The target was a bacterial dinitrogenase iron-molybdenum cofactor biosynthesis domain-containing protein, possibly just one domain of it.

Target sequence: MKICLPTEGKNGLSEVVHNHFGSAKYFTIYDTSLKLIEIIKNDNEHHEHGSCNPVGSISKYNIDAIMTNGMGRRAVQKLNDDGIKVYLLDGNTVNEAIKNFETNKLTELTSENACGGHGCH

Starting minibinder: LRFLFEKYPNVSKDDIKYFSSELKKRGITGFVFDEDDPNYKFFSRLIRERGYSDSQIYEVIRAAMAYEKELQNQ

Predicted structure:
């Protein structure tokens, strides 16, 4: 199972998670079965702050879930339509967030409990 | 598991072992896929020298990382 976390840098398990998925400088992908770390730069050079289309930039890496502190309802629905689950981020580091996920402590976002498309930023 | 080579049929067994050894030698436990990263530059150059295309760089590195992890679990 591959989990994608927004991170501020490229230090792996000890790296600080970023609160907003779309504006992260990096995505840290953790493979729970192989216990492997893959780090991908959010390299949308055409988008100020690297956040305009963050969902599209991860689709090619075959991820099963993402973590975020918040996401709009339409973005969550699009991810769910692609078979990608969305969880509320809990933890300050990648390692903490992964542990909270593996112990079932994270809340899953759905189109019903996600922020409204026009009002959530 | 010993079926890793079947998952990566387009990457030779010798290349998987070679790049796995290079990852271990450098202590790389998480790979940064960033063209400005020194490790990415180094491995991408070596991978191209062995005849792989740019589109195969991710696959080669993932296969090598998975092989190294498999060896640690054995």
């Amino acid at each position: 199972m591959k989990i994608c976390l927004p991170t501020e840098g490229k230090n792996g398990l000890s790296e600080v998670v970023h609160n907003h998925f779309g504006s992260a400088k990096y995505f840290t992908i953790y493979d729970t079965s192989l216990k492997l770390i893959e780090i991908i730069k959010n390299d949308n050079e055409h988008h100020e702050h690297g956040s305009c289309n963050p969902v599209g930039s991860i689709s090619k890496y075959n991820i099963d879930a993402i973590m975020t502190n918040g996401m709009g309802r339409r973005a969550v629905q699009k991810l769910n339509d692609d078979g990608i689950k969305v969880y509320l981020l809990d933890g300050n580091t990648v390692n903490e967030a992964i542990k909270n996920f593996e112990t079932n402590k994270l809340t899953e976002l759905t189109s019903e409990n996600a922020c409204g498309g026009h009002g959530c930023h | 598991l010993r079926f890793l080579f079947e998952k990566y049929p387009n990457v030779s067994k010798d290349d998987i072992k070679y790049f796995s050894s290079e990852l271990k030698k450098r202590g790389i436990t998480g790979f940064v896929f960033d063209e400005d990263d020194p490790n990415y530059k180094f491995f991408s150059r070596l991978i191209r020298e062995r005849g792989y295309s740019d589109s195969q760089i991710y696959e080669v590195i993932r296969a090598a990382m998975a092989y190294e992890k498999e060896l640690q679990n054995q």

Every structure and binding outcome here was computed, and none was measured.

Trial 1, F33W+D36Y, gave a poorer predicted binder than the starting design. In a binder loop, F33 had rested against target E38 and made a backbone hydrogen bond to target I39, while D36 had only grazed target K41. The variant could not be placed reliably, so contacts offered no explanation, and the starting design remained the template.

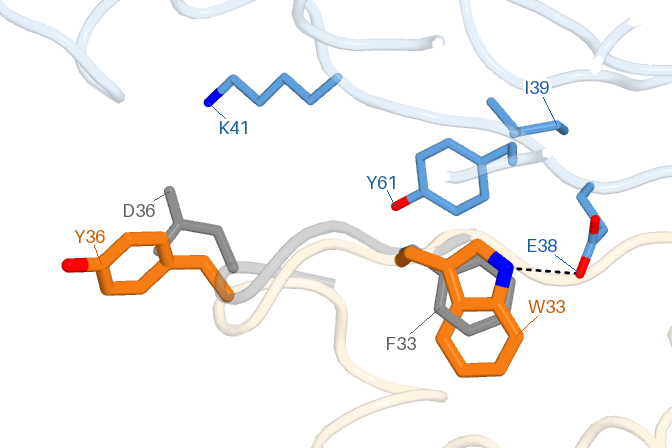
F33W+D36Y near target E38, I39 and K41, with old side chains in gray, new ones in orange and target residues in blue. Each close-up shows one of several predicted models, with close polar atoms joined by dashes; the description keeps to bonds found in a majority of the models.

Trial 2, T29E+M65R, was predicted to boost binding and became the template. On the binder's fourth helix, R65 kept the methionine's packing against target L36 and added a hydrogen bond to the backbone of target I37. Arginine offers both a long aliphatic stem and a hydrogen-bonding tip, which plausibly suited this exposed strand. E29 only brushed the target, though its share of the gain was not isolated.

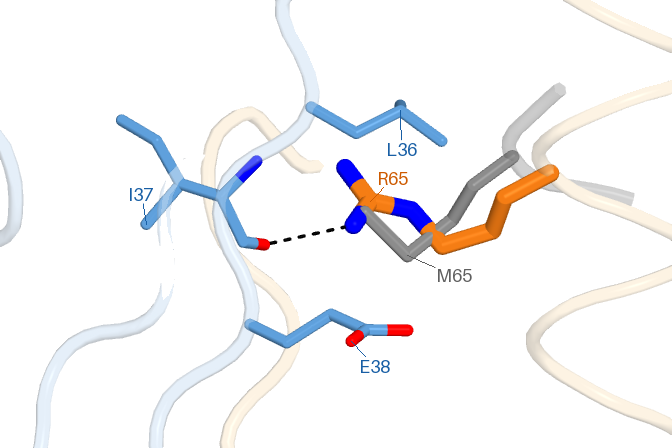
M65R beside target L36, I37 and E38.

In trial 3, G30P+V32I produced a predicted gain and was carried forward. Where glycine had made little contact, P30 nestled against target L13, K35 and I37, and I32 lay on target I37 instead of valine's K10 and I39. The binder loop had slid two residues along the target strand: the backbone of F31 now paired with target K35 and I37, and that of F33 with I37. Proline may have helped by both stiffening the loop and filling a hydrophobic patch.

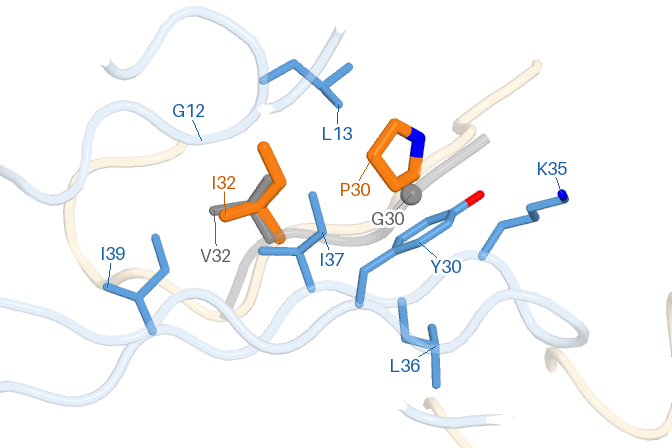
G30P+V32I near target L13, K35, I37 and I39, with the old binder laid onto the new pose.

Trial 4, E29V+F33R, was predicted to bind more weakly than this template. V29 still lay against target K35, and R33 kept the backbone pairing and formed a salt bridge with target E38. However, the phenylalanine's packing on target L36 was gone, and the new ion pair may have been a poor exchange for it.

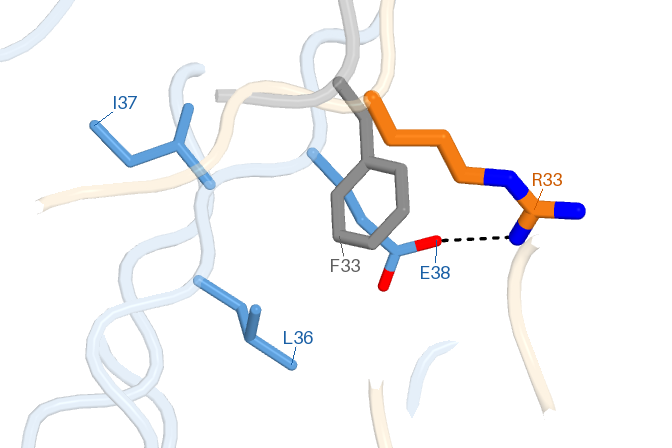
F33R with target L36, I37 and E38.

P30W+R62A, in trial 5, was a predicted loss. W30 retained proline's partners and also reached target Y30, but without proline's restraint on the backbone. On the fourth helix, A62 gave up a salt bridge to target D31 and most of the packing on target L34 and L36, while removing a positive charge near target K2. Either mutation could have been responsible.

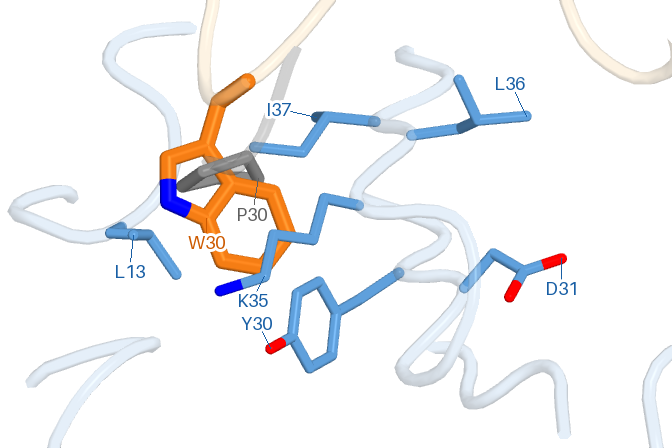
P30W among target L13, Y30, K35 and I37.

Trial 6 combined P9K+P30A+R65M and was predicted to diminish binding sharply. Binder position 9 had no lasting contact with either side chain. A30 held only target I37 of proline's three partners, and M65 could not make arginine's hydrogen bond, which in the template went to the backbone of target L34. The pose moved, with binder F31 pairing with target I39 instead of K35 and I37, suggesting that P30, R65 or both had helped hold the register.

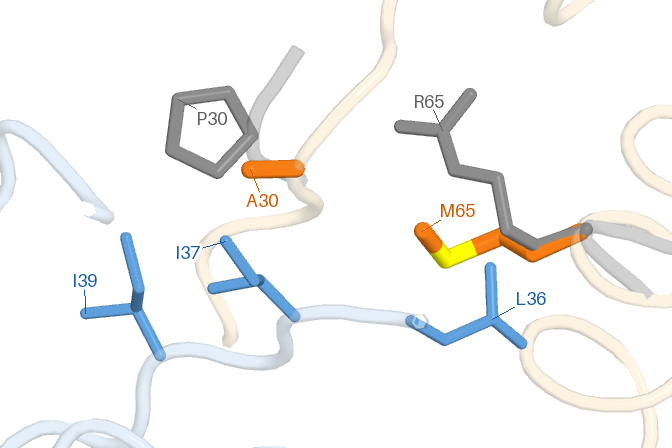
P30A+R65M near target L36, I37 and I39, with the old binder laid onto the new pose.

Trial 7, L1Q+R62A+K69Y, yielded a better predicted binder, which became the template. Binder position 1 stayed out of the interface. Y69, on the fourth helix, settled against target L34, which lysine had only skimmed. A62 again traded the salt bridge to target D31 for relief from the like charge of target K2, and binder Y58 gained packing on target L36. Losing R62 was evidently tolerable, which cast suspicion on P30W in trial 5, although no single mutation could be credited here.

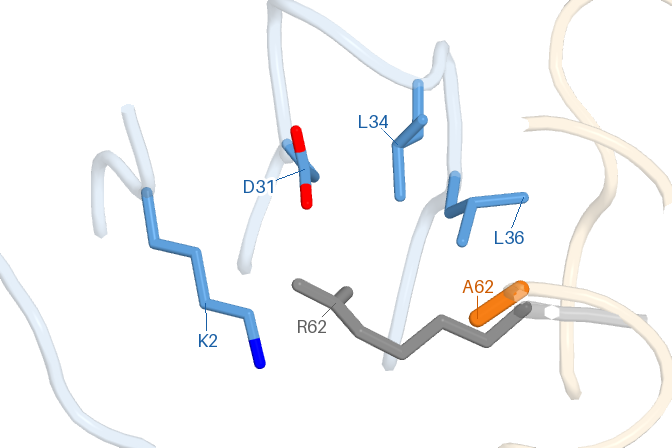
R62A beside target K2, D31, L34 and L36.

With F33L+A62E+R65K, trial 8 suffered a large predicted loss. In the template, F33 had covered target L36, and R65 had hydrogen-bonded to the backbone of target L34 and K35. The variant had no dependable pose. Lysine's smaller hydrogen-bonding reach and a glutamate placed near target D31 were both plausible liabilities, but these were only inferences.

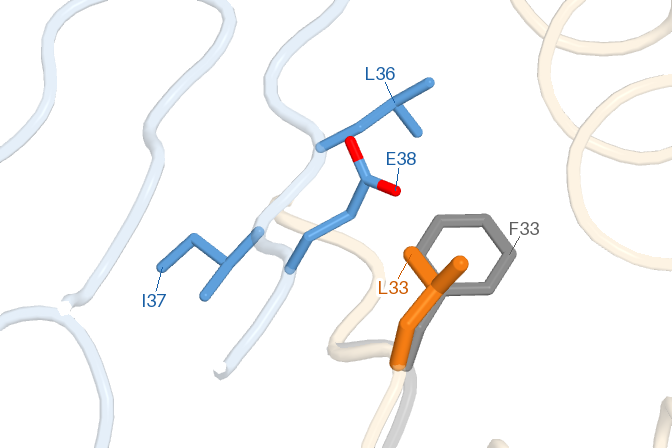
F33L near target L36, I37 and E38, with the variant laid onto the template's pose.

Trial 9, I32S+D36E+E49K, was predicted to bind much more weakly. Serine was too small and polar to reproduce isoleucine's packing on target I37. E36 kept its charge but lost the salt bridge to target K10, and neighboring binder D34 lost its own bridge to that lysine. Binder position 49, on the third helix, remained away from the target.

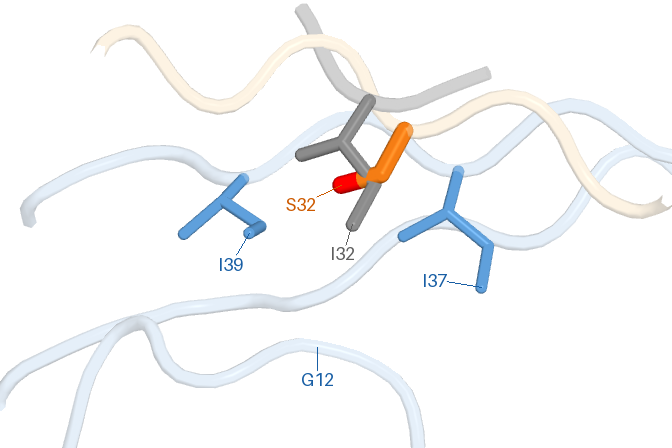
I32S with target G12, I37 and I39.

In trial 10, P30V+F31V+D36E made a far poorer predicted binder. V30 touched the same residues as proline, and V31 kept the backbone pairing while adding contact with target L36. Yet both salt bridges to target K10 vanished again, as did the packing of binder E29 on target K35. The recurrence suggested that glutamate's extra methylene fitted poorly at position 36, though the valines might also have altered the loop's shape.

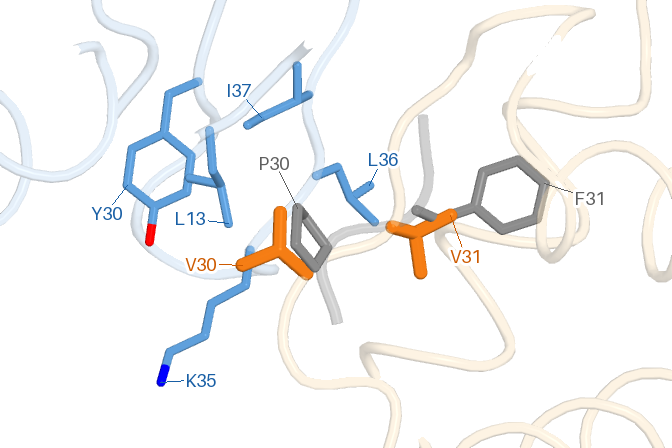
P30V+F31V against target L13, K35, L36 and I37.

Trial 11, E29N+I32N, was predicted to diminish binding greatly. Neutral N29 still lay along target K35 but lacked the salt bridge that glutamate made in the template. N32, like serine before it, hardly reached target I37, consistent with that surface preferring a hydrophobic partner.

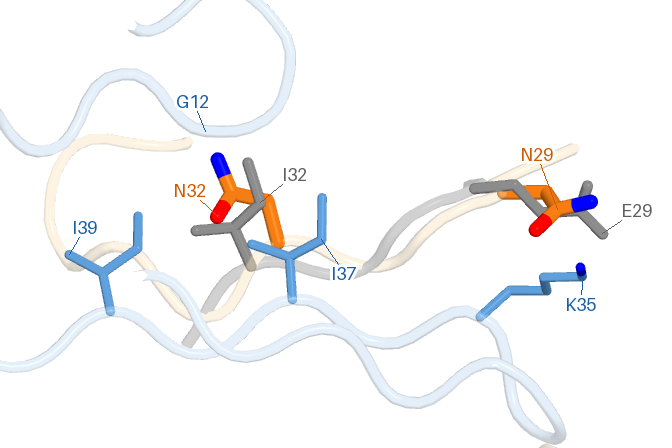
E29N+I32N near target K35, I37 and I39.

A predicted loss followed F31Y+D34I in trial 12. Y31 preserved both backbone hydrogen bonds. I34 left target K10 for target I39, and binder D36 lost its bridge to K10 too, while binder Y58 lost its hydrogen bond to target K2. The added hydrophobic contact apparently did not repay these polar ones.

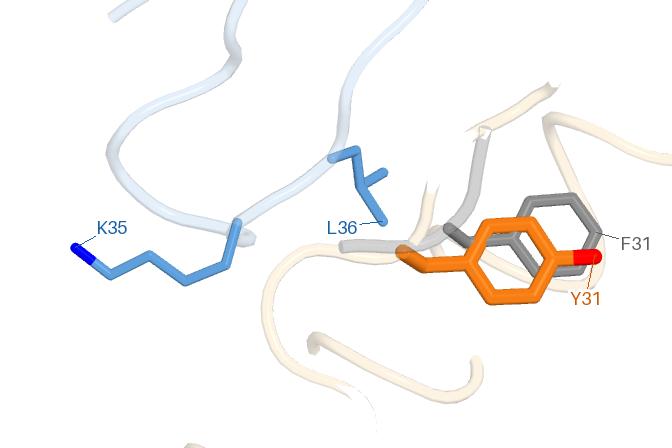
F31Y beside target K35 and L36.

Trial 13, D36A+Y58D, was a much poorer predicted binder. It removed a carboxylate that had paired with target K10, along with a fourth-helix tyrosine that had hydrogen-bonded to target K2 and lain across target L36 and E38. No convincing pose emerged, though swapping that ring for a short acid close to target D31 and E38 could well have been repulsive.

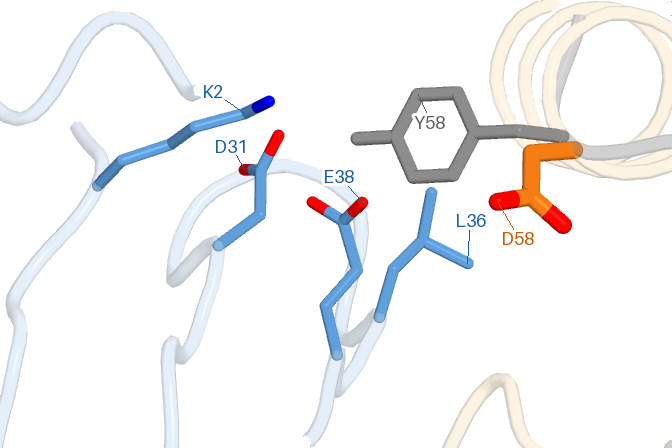
Y58D near target K2, D31, L36 and E38, with the variant laid onto the template's pose.

For F31E+A62Y, in trial 14, the predicted loss was large, and the binder's placement was again uncertain. F31 had engaged the target through its backbone, so its ring may have mattered for supporting the binder's own loop. Tyrosine might also have crowded target L34 and L36, which alanine had just touched.

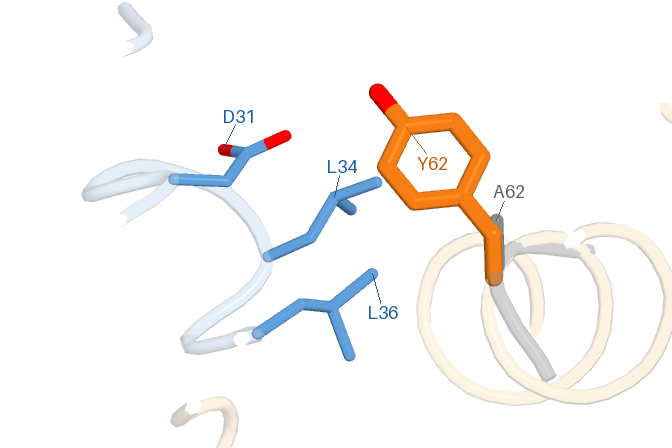
A62Y near target D31, L34 and L36, with the variant laid onto the template's pose.

Trial 15, I32V+Y69V, was predicted to bind more weakly. V32 still contacted target I37, but V69 lost target L34 and merely brushed target S33. Binder D34 also packed less on target K10. Valine was probably too short to do the tyrosine's job.

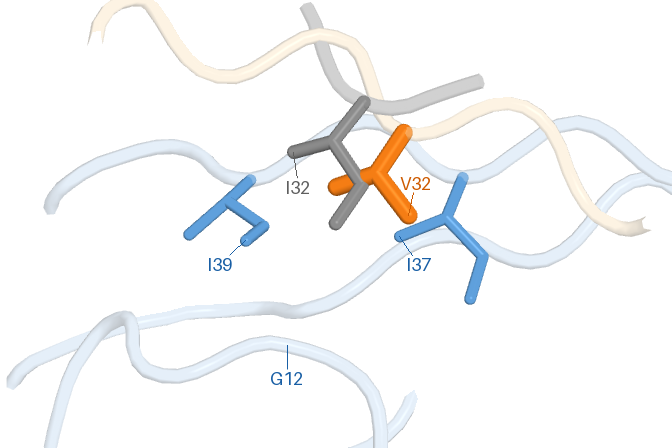
I32V with target G12, I37 and I39.

D36Y+Y69I, in trial 16, was predicted to diminish binding. I69 maintained the packing on target L34, whereas Y36 scarcely met target K10 and binder D34 let go of it as well. The missing pair of salt bridges seemed the likelier cause.

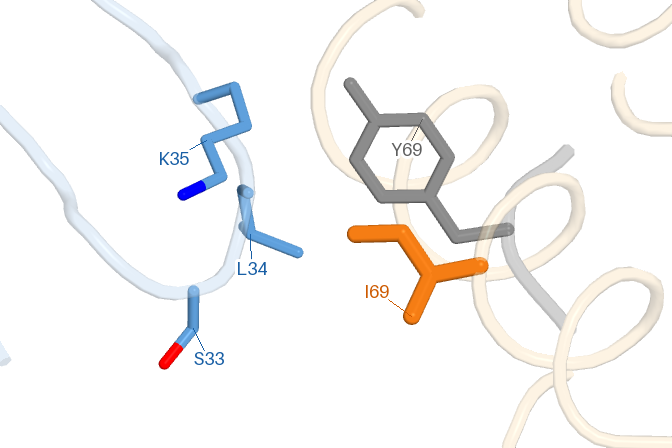
Y69I beside target S33, L34 and K35.

Trial 17, P30G+D34A, brought a steep predicted loss. Glycine left target L13 and made only faint contact with target K35 and I37, while A34 had no lasting contact in place of the bridge to target K10. Binder E29 also came off target K35, so the loop appeared to loosen at both ends.

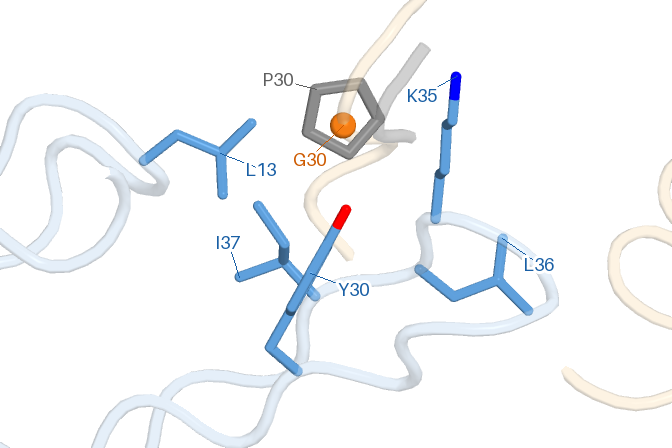
P30G near target L13, K35 and I37.

In trial 18, P30G+Q56N+Y69N was predicted to bind far more weakly. N69 hydrogen-bonded to the backbone of target L34 and packed on target L34 and L36, and binder position 56 stayed clear of the interface. G30, however, kept only a trace of contact with target I37. The loop slipped toward its starting register, with binder F31 exchanging target K35 for I39, again suggesting that proline helped to anchor it.

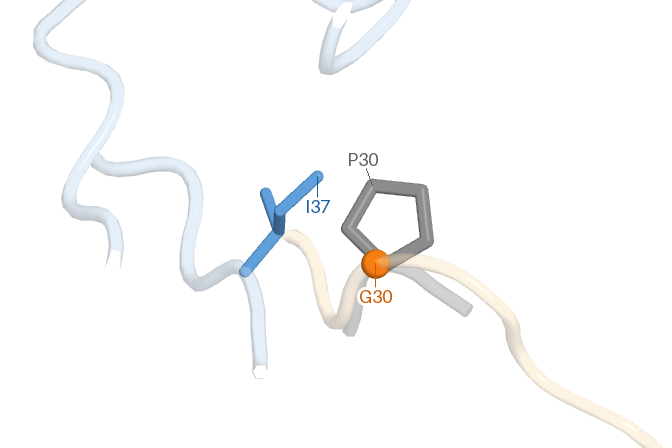
P30G beside target I37, with the old binder laid onto the new pose.

Trial 19, E29D+F33L, gave a far poorer predicted binder. The shorter D29 touched target K35 without forming the salt bridge. L33 kept its backbone hydrogen bond but rested on target E38 instead of L36, and binder D34 lost packing on target K10. Keeping charge and hydrophobicity was seemingly insufficient when side-chain length and shape changed.

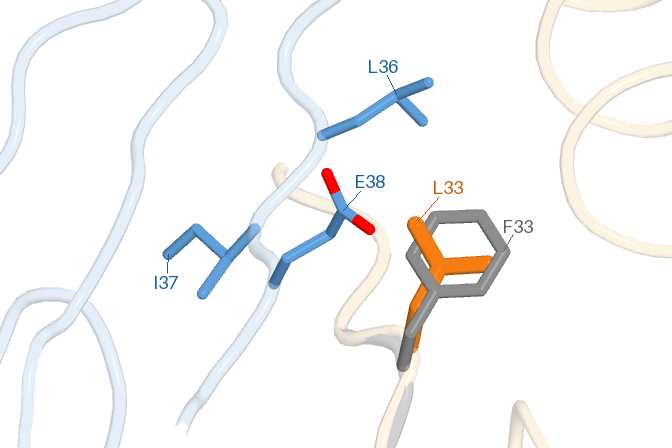
F33L with target L36, I37 and E38.

The best design was the template from trial 7, carrying L1Q+T29E+G30P+V32I+R62A+M65R+K69Y. It was predicted to bind far more tightly than the starting design, with a confidently modelled interface.

Final sequence: QRFLFEKYPNVSKDDIKYFSSELKKRGIEPFIFDEDDPNYKFFSRLIRERGYSDSQIYEVIAAARAYEYELQNQ

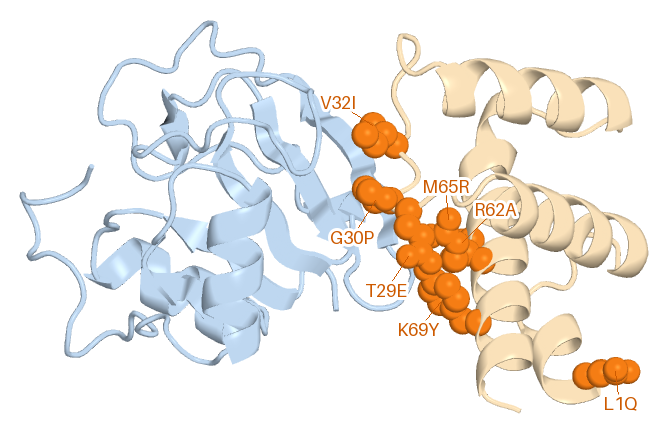
The whole final complex, with the target in pale blue, the binder in pale orange and side chains that differ from the start as orange spheres.

Overall, the predictions favored a binder loop paired with the target's strand, joining the backbone of F31 and F33 to target K35 and I37. Around that pairing they favored proline at binder position 30 against target L13, K35 and I37, a branched hydrophobe such as isoleucine at 32 on target I37, and phenylalanine at 33 over target L36. Acids of the appropriate length flanked these residues: glutamate at 29 for target K35, and aspartates at 34 and 36 for target K10.

On the fourth helix, the favored residues were Y58 spanning target K2, L36 and E38, a small alanine at 62, arginine at 65 bonding to the backbone of target L34 and K35, and tyrosine at 69 on target L34. The predictions argued against replacing P30 or F33, putting small polar residues at 32, neutralizing or resizing the loop's acids, and placing an acid at 58 or an acid or bulky ring at 62. Because every trial combined mutations, these preferences were better supported as a pattern than one residue at a time.